# Fitting a nanobody to an endosialidase surface

The site on this Eubacteriales endosialidase poses a mixed chemical problem. Its strands expose small hydrophobic patches among hydroxyl groups and charges of both signs, so a binder must cover the greasy spots without stranding their polar neighbours.

Target sequence: MSVVKELIRTDQDGTISFGNYELTKKTKLTDYEFKGDLYKIKTYNEITRLEKNDNLLYESVPGTAVTELDVNDTKVSYKISGNGNVSVTMGMQDDTEYRVVIDGVVAGHIKTSMGGKLSFSVELTEGKEAAVEIDVVG

Starting nanobody: QVQLQESGGGLVQAGGSLRLSCVASGRTDSSWKRVWFRQAPGKERKFVAAILDDFTVYAESVKGRFTISRDNAKNTVHLQMNSLKPEDTAVYYCHSFLSGSDDDYWGKGTQVTVSS

Here is the predicted structure of the unmutated complex.
Amino acid sequence: MSVVKELIRTDQDGTISFGNYELTKKTKLTDYEFKGDLYKIKTYNEITRLEKNDNLLYESVPGTAVTELDVNDTKVSYKISGNGNVSVTMGMQDDTEYRVVIDGVVAGHIKTSMGGKLSFSVELTEGKEAAVEIDVVG
Amino acid sequence: QVQLQESGGGLVQAGGSLRLSCVASGRTDSSWKRVWFRQAPGKERKFVAAILDDFTVYAESVKGRFTISRDNAKNTVHLQMNSLKPEDTAVYYCHSFLSGSDDDYWGKGTQVTVSS
């Protein structure tokens, strides 16, 4: 429900939270270090984008806030909040099939191409979070 | 450098249709997300529709009435607007960006006015 006012933070459980879609002007923070990786965040009401080591990890149009981001080789999970329908693009592995689950409902099985991009939509109601889970298939 | 030019705006009666175009000059391809936003007088700019490759997303207020499409050979994205309502009155902006880059580009906008 809450935006990440400091733009990006890491929590004791090792998850990352980021994004502030309440901002009216593009706002960036670079060189955020966590576990040997460098993150860059760009966020406001029109877009939220998180990069890891200069590669896309998460991008939404319009802007969103994300909490509890947990990424490993086979699974990505997080909570997402924002207003209305959102186009999400994740940076994932090339030529890999993923299952996308939103609030416990399978949104699809999607195979990546073109640099590992995985795209889907989320319908968001103001004041509520949606849970996103992305698993490697097979 | 990428430059965007919108066209196709105008005055139309409620229930009518318009087709907007946004031509990009410079290097773009299907890996660039192409987005339409609109801004009504006195309001913040709002998301309308996005396309990446063939994947599309629409704002709820336009879903079923508007269709975004792209013609990669012409570096053009279109917004077909049907069943127009007075609340669709706005300046429509084309936006493009390449994932993994700070580079994002905006057109100058095209006015759409829907009379009742």
């Amino acid at each position: 429900m809450s935006v990440v006012k400091e733009l990006i933070r890491t929590d004791q459980d090792g998850t990352i939270s980021f994004g502030n879609y309440e901002l009216t002007k593009k706002t960036k923070l670079t060189d955020y270090e966590f576990k040997g990786d460098l993150y860059k965040i760009k966020t406001y009401n029109e877009i939220t984008r998180l990069e890891k080591n200069d590669n896309l990890l998460y991008e939404s149009v319009p802007g969103t806030a994300v909490t509890e981001l947990d990424v490993n080789d086979t699974k990505v999970s997080y909570k997402i909040s924002g207003n209305g329908n959102v186009s999400v693009t994740m940076g994932m592995q090339d030529d890999t099939e993923y299952r996308v689950v939103i609030d416990g409902v399978v949104a699809g099985h999607i195979k990546t191409s073109m640099g590992g991009k995985l795209s889907f939509s989320v319908e968001l109601t103001e004041g509520k979070e949606a849970a996103v889970e992305i698993d490697v298939v097979g | 450098q990428v430059q965007l030019q919108e066209s196709g705006g105008g005055l139309v009666q409620a229930g009518g249709s318009l087709r907007l175009s946004c031509v990009a000059s410079g290097r773009t391809d299907s890996s660039w997300k192409r987005v339409w936003f609109r801004q009504a007088p006195g309001k913040e700019r709002k998301f309308v529709a996005a396309i990446l490759d063939d994947f599309t997303v629409y704002a709820e207020s336009v879903k079923g009435r508007f269709t975004i499409s792209r013609d990669n050979a012409k570096n053009t994205v279109h917004l077909q607007m049907n069943s127009l309502k007075p609340e669709d009155t706005a300046v429509y902006y084309c936006h493009s960006f390449l994932s993994g880059s700070d580079d994002d580009y905006w057109g100058k906008g095209t006015q759409v006015t829907v009379s009742s």

All structures and binding effects here are computed, and only experiments could confirm them. Numbering runs sequentially along each chain, not by an antibody scheme. Each round makes replacements in the working design, the best nanobody so far, and is compared with it.

## Round 1: S31→R

CDR1's S31 has no lasting target contact. What does a long, positive side chain do here?

Result: The variant ranks lower. It has no reliably modelled pose, leaving the cause unclear.

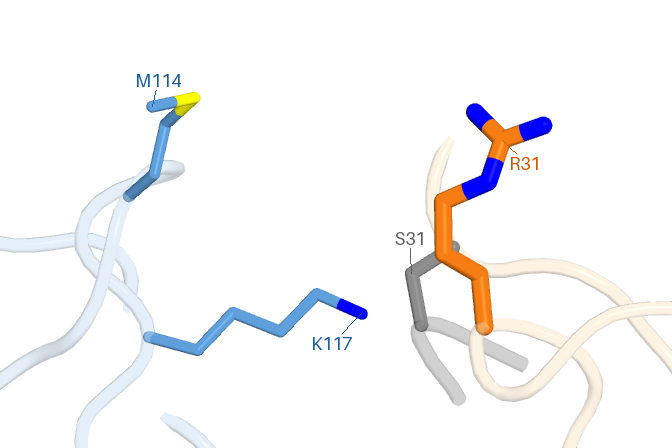
S31→R near target M114 and K117, with the old side chain gray, the new one orange and target residues blue. Dashes in these pictures mark polar contacts in a single prediction; some don't hold up in repeat predictions, and the text doesn't count them.

## Round 2: K33→S

CDR1's K33 hydrogen-bonds to target S87 and T89. How does a short polar residue compare?

Result: It comes out far behind in the prediction, with no dependable pose. Serine probably cannot reach across the gap that lysine spans.

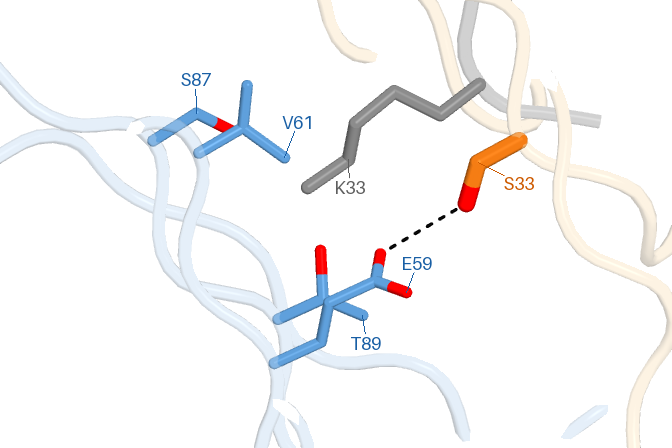
K33→S with target E59, V61, S87 and T89.

## Round 3: F97→L + D102→P

In CDR3, F97 rests against target I47 and E59, while D102 forms salt bridges with target K28 and K40 but lies near the like-charged E51. What do leucine and proline change?

Result: The pair is predicted to bind worse, and its placement is uncertain. Losing the ring, losing the charge or stiffening the loop could each contribute.

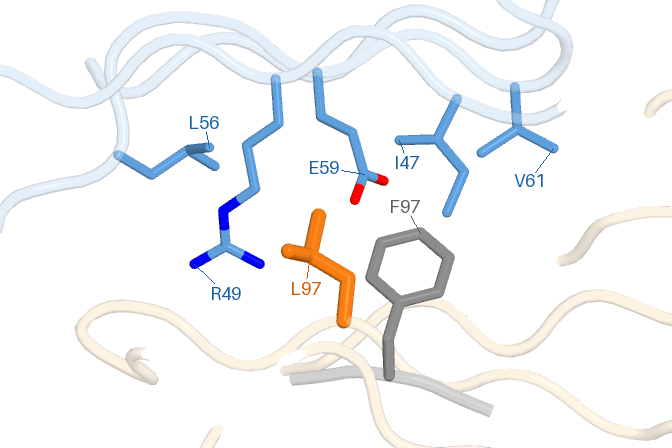
F97→L with target I47, E59 and V61.

## Round 4: V57→L + F97→A

CDR2's V57 lies against target S87 and S121, and F97 covers target I47 and E59. What if one grows while the other shrinks?

Result: This ranks far lower, without a trustworthy pose. Alanine may leave a hollow or leucine may crowd the strands; the effects cannot be separated.

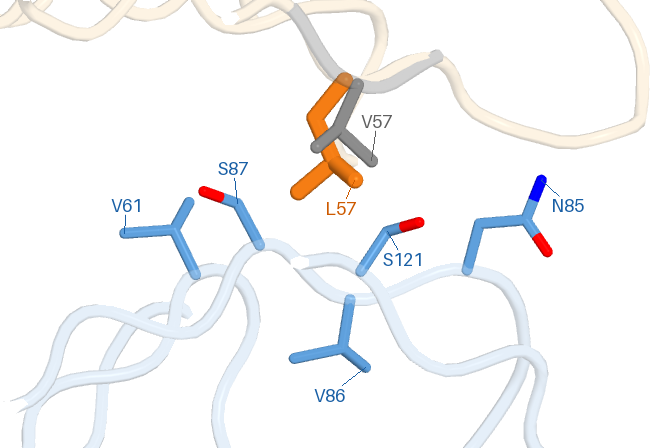
V57→L overlaid on the earlier pose, with target N85, V86, S87 and S121.

## Round 5: V35→L

CDR1's V35 meets target V61. What does one more carbon do?

Result: It is expected to reduce affinity sharply. No clear pose emerges, but the space may be too tight for leucine.

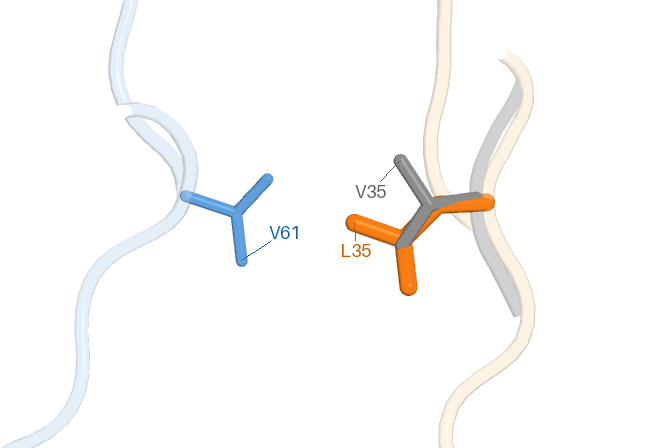
V35→L overlaid on the earlier pose, with target V61.

## Round 6: A59→P

CDR2's A59 only grazes target N85. How does proline fare?

Result: It falls far behind in the prediction, with no settled pose. Proline may distort the backbone between the binder's Y58 and E60, which both hydrogen-bond to target N85.

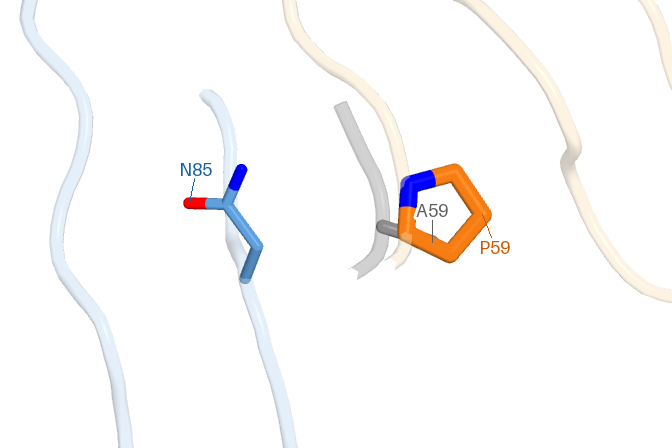
A59→P with target N85.

## Round 7: L98→R + S99→I

In CDR3, L98 brushes target R49, and S99 brushes target R49, L56 and K117. What follows from adding charge and hydrophobic bulk?

Result: The variant ranks lower and cannot be placed reliably. Either replacement could be responsible.

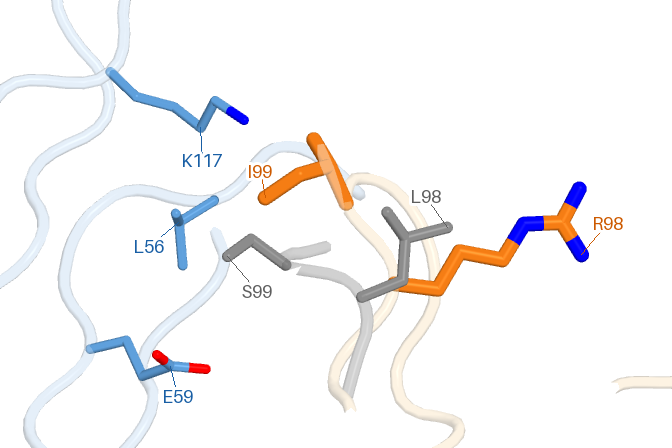
L98→R + S99→I with target L56, E59 and K117.

## Round 8: L98→R

L98 makes only that light contact with target R49. What does arginine do alone?

Result: It is predicted to bind much worse, again without a firm pose. Arginine alone could thus account for the previous loss, perhaps through repulsion from target R49 or a reshaped loop.

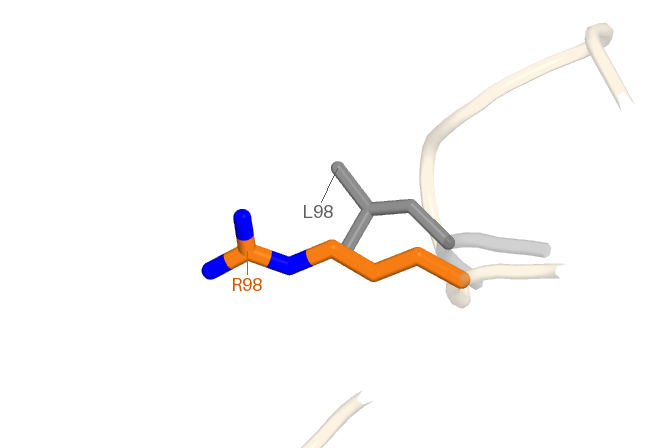
L98→R, with no target residue close enough to draw.

## Round 9: D102→E

D102 pairs with target K28 and K40, close to target E51. Does a longer acid matter?

Result: The prediction is about level, and D102 stays. Glutamate keeps the salt bridges and avoids target E51, but binder F97 loses target I47 and binder D104 loses target K26. These changes may cancel.

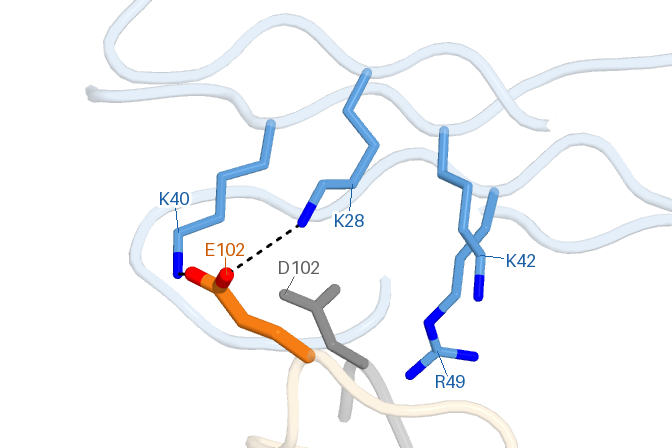
D102→E with target K28, K40, K42 and R49.

## Round 10: D53→I

CDR2's D53 has no stable target contact. What happens when it becomes hydrophobic?

Result: The design ranks far lower, with an unresolved pose. Contacts do not explain this; the loop may prefer a polar residue here.

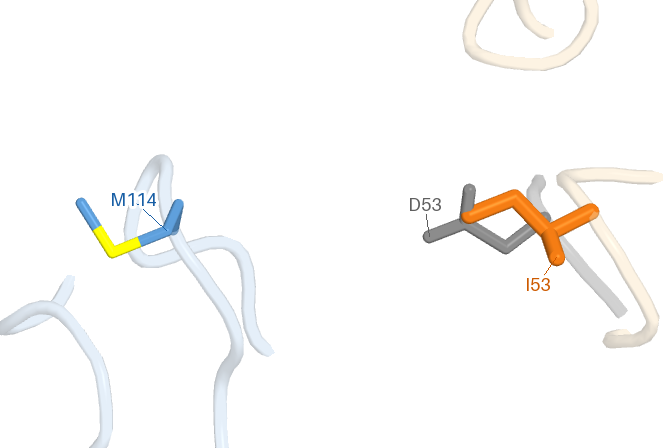
D53→I with target M114.

## Round 11: F55→V

CDR2's F55 lies across target S119, F120 and S121. How does a smaller hydrophobic residue compare?

Result: It is expected to enhance affinity greatly, and V55 enters the working design. Valine keeps the contact with target F120. Binder V57 now reaches target V86, and binder S99 meets target K117, adding a backbone hydrogen bond. Removing the ring probably lets the nanobody sit closer.

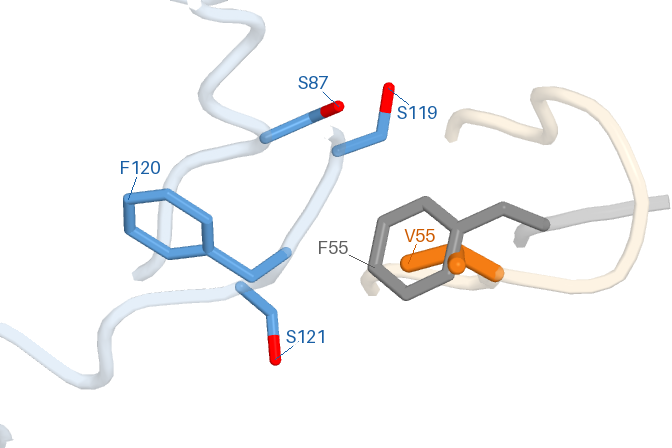
F55→V with target S87, S119, F120 and S121.

## Round 12: T56→I

CDR2's T56 makes no consistent target contact. What does trading its hydroxyl for more hydrocarbon do?

Result: The variant comes out ahead in the prediction, so I56 is kept. It also stays clear of the target, while binder K33 and F97 lose their contacts with target E59. The contacts do not explain the gain, which may arise within CDR2.

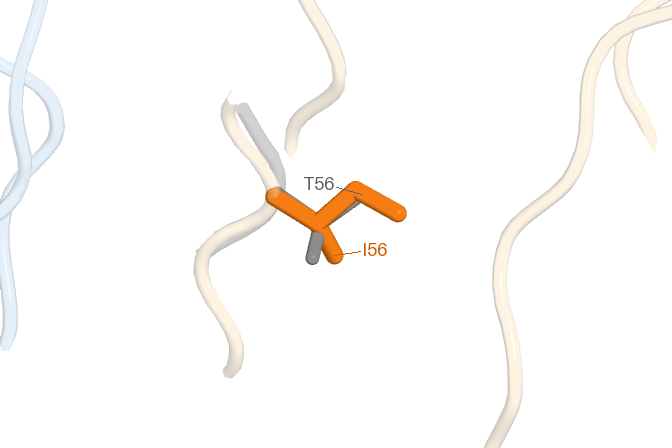
T56→I, with no target residue close enough to draw.

## Round 13: F97→W

F97 now sits against target I47 and V61. How does a larger ring fare?

Result: It is predicted to bind worse. Tryptophan retains those contacts and also touches and hydrogen-bonds to target E59. Its bulk may cost more than the added contact returns.

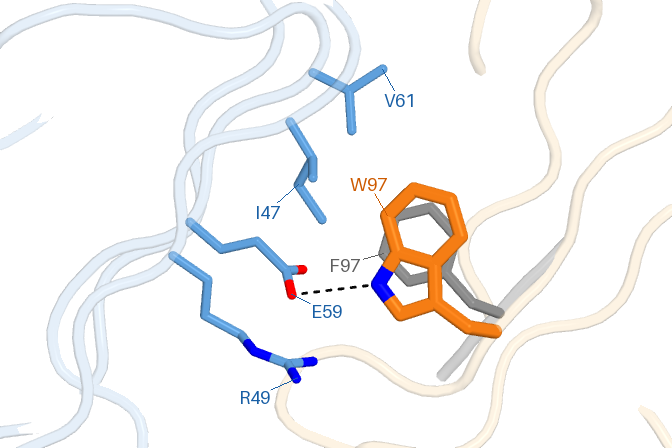
F97→W with target I47, R49, E59 and V61.

## Round 14: V35→T + D102→S

V35 touches target V61, and D102 now forms a salt bridge with target R49, still near E51. What do two hydroxyl side chains change?

Result: The pair ranks far lower. T35 still meets target V61, while S102 trades the salt bridge for a backbone hydrogen bond with target K42. Binder K63 also loses its bridge to target E123. Polarity beside a valine and the missing charge are both plausible costs.

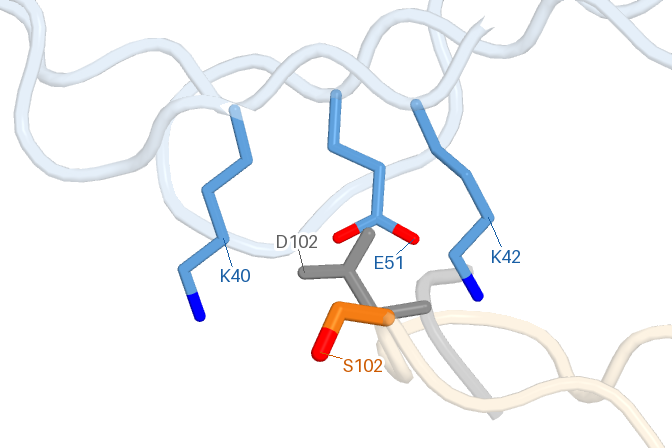
D102→S, the old binder overlaid on the new pose, with target K40, K42 and E51.

## Round 15: V35→G + S99→A

V35 contacts target V61, and S99 hydrogen-bonds to target E59. What happens when both are trimmed?

Result: The design lands far behind in the prediction. G35 loses target V61, and A99 merely skims target K117. The backbone bond from binder G100 to target E59 also goes, as does D102's bridge to target R49. A cavity, a loosened CDR3 or both may be responsible.

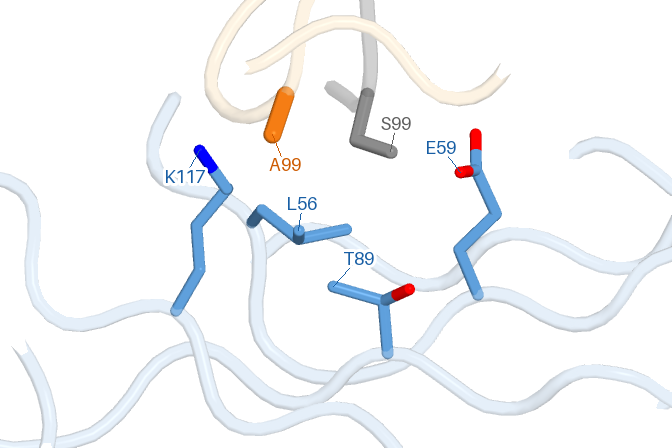
S99→A with target L56, E59, T89 and K117.

## Round 16: S99→E + D102→L

S99 bonds to target E59, and D102 pairs with target R49. What if the acid moves to position 99 and leucine takes its place?

Result: This is expected to reduce affinity. L102 nestles against target K40, K42, R49 and E51, with a backbone bond to K42, but cannot pair with their charges. E99 only grazes target K117, and both it and binder G100 lack the earlier bonds to target E59. Either replacement may be costly.

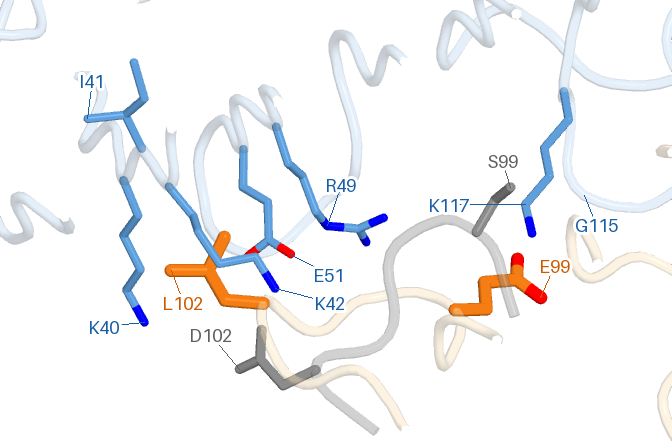
S99→E + D102→L with target K40, K42, R49, E51 and K117.

## Round 17: K33→M + D53→E

K33 touches target V61 and hydrogen-bonds to target S87 and T89, while D53 has no regular partner. How do an uncharged chain and a longer acid fare?

Result: The pair ranks higher and joins the working design. M33 keeps the V61 contact without the hydrogen bonds, and E53 lightly touches target S113. Binder F97 regains target E59, while binder F37 loses target V61. Unlike serine, methionine preserves reach, and it may spare the cost of burying a charge, but neither replacement is tested alone.

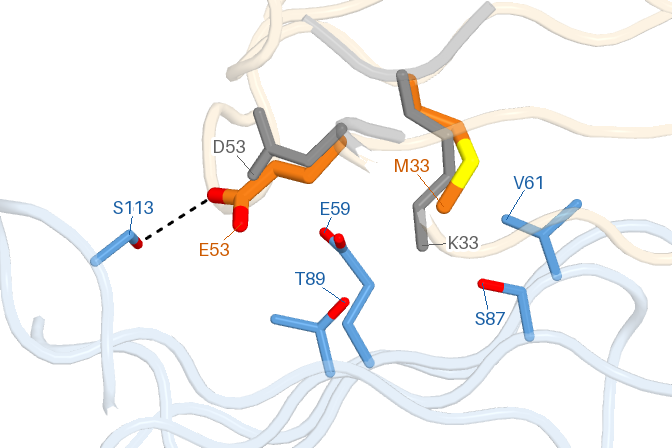
K33→M + D53→E with target V61, S87, T89 and S113.

## Round 18: E53→R

E53 sits at the rim, just touching target S113. What does reversing its charge do?

Result: Predicted binding is essentially unchanged, so E53 stays. Arginine only brushes target K117 and S119, suggesting that the sign of the charge matters little here.

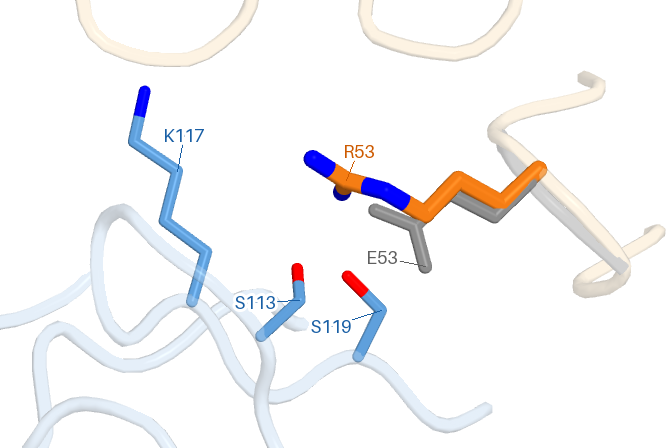
E53→R with target S113, K117 and S119.

## What this target wants

The best design carries K33→M + D53→E + F55→V + T56→I. It ranks far above the start, with a confidently modelled interface.

Final nanobody: QVQLQESGGGLVQAGGSLRLSCVASGRTDSSWMRVWFRQAPGKERKFVAAILEDVIVYAESVKGRFTISRDNAKNTVHLQMNSLKPEDTAVYYCHSFLSGSDDDYWGKGTQVTVSS

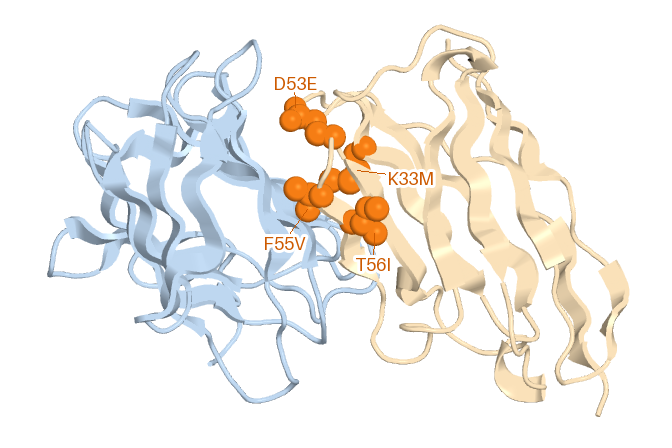
The final complex, with the target pale blue, the binder pale orange and changed side chains as orange spheres.

The predictions favor a closely fitted hydrophobic core around target V61 and I47: a long side chain at binder position 33, valine at 35 and phenylalanine at 97, supported by framework F47. Against target S119 to S121, they favor compact valine at 55, with V57 beside it and isoleucine at 56.

Around that core, the favored design keeps polar partners. Binder S99 and G100 hydrogen-bond to target E59, an acid at 102 faces target K28, K42 and R49, and binder Y58 and E60 hold target N85. Binder R45, K63 and D104 pair with target E46, E123 and K26, respectively, though these binder positions go untested.

The predictions disfavor extra bulk at 35, 55 or 97, serine at 33, arginine at 31 or 98, isoleucine at 53 and proline at 59. Shrinking 35 or 97 and removing the acid at 102 also look unfavorable, though that evidence comes only from paired replacements.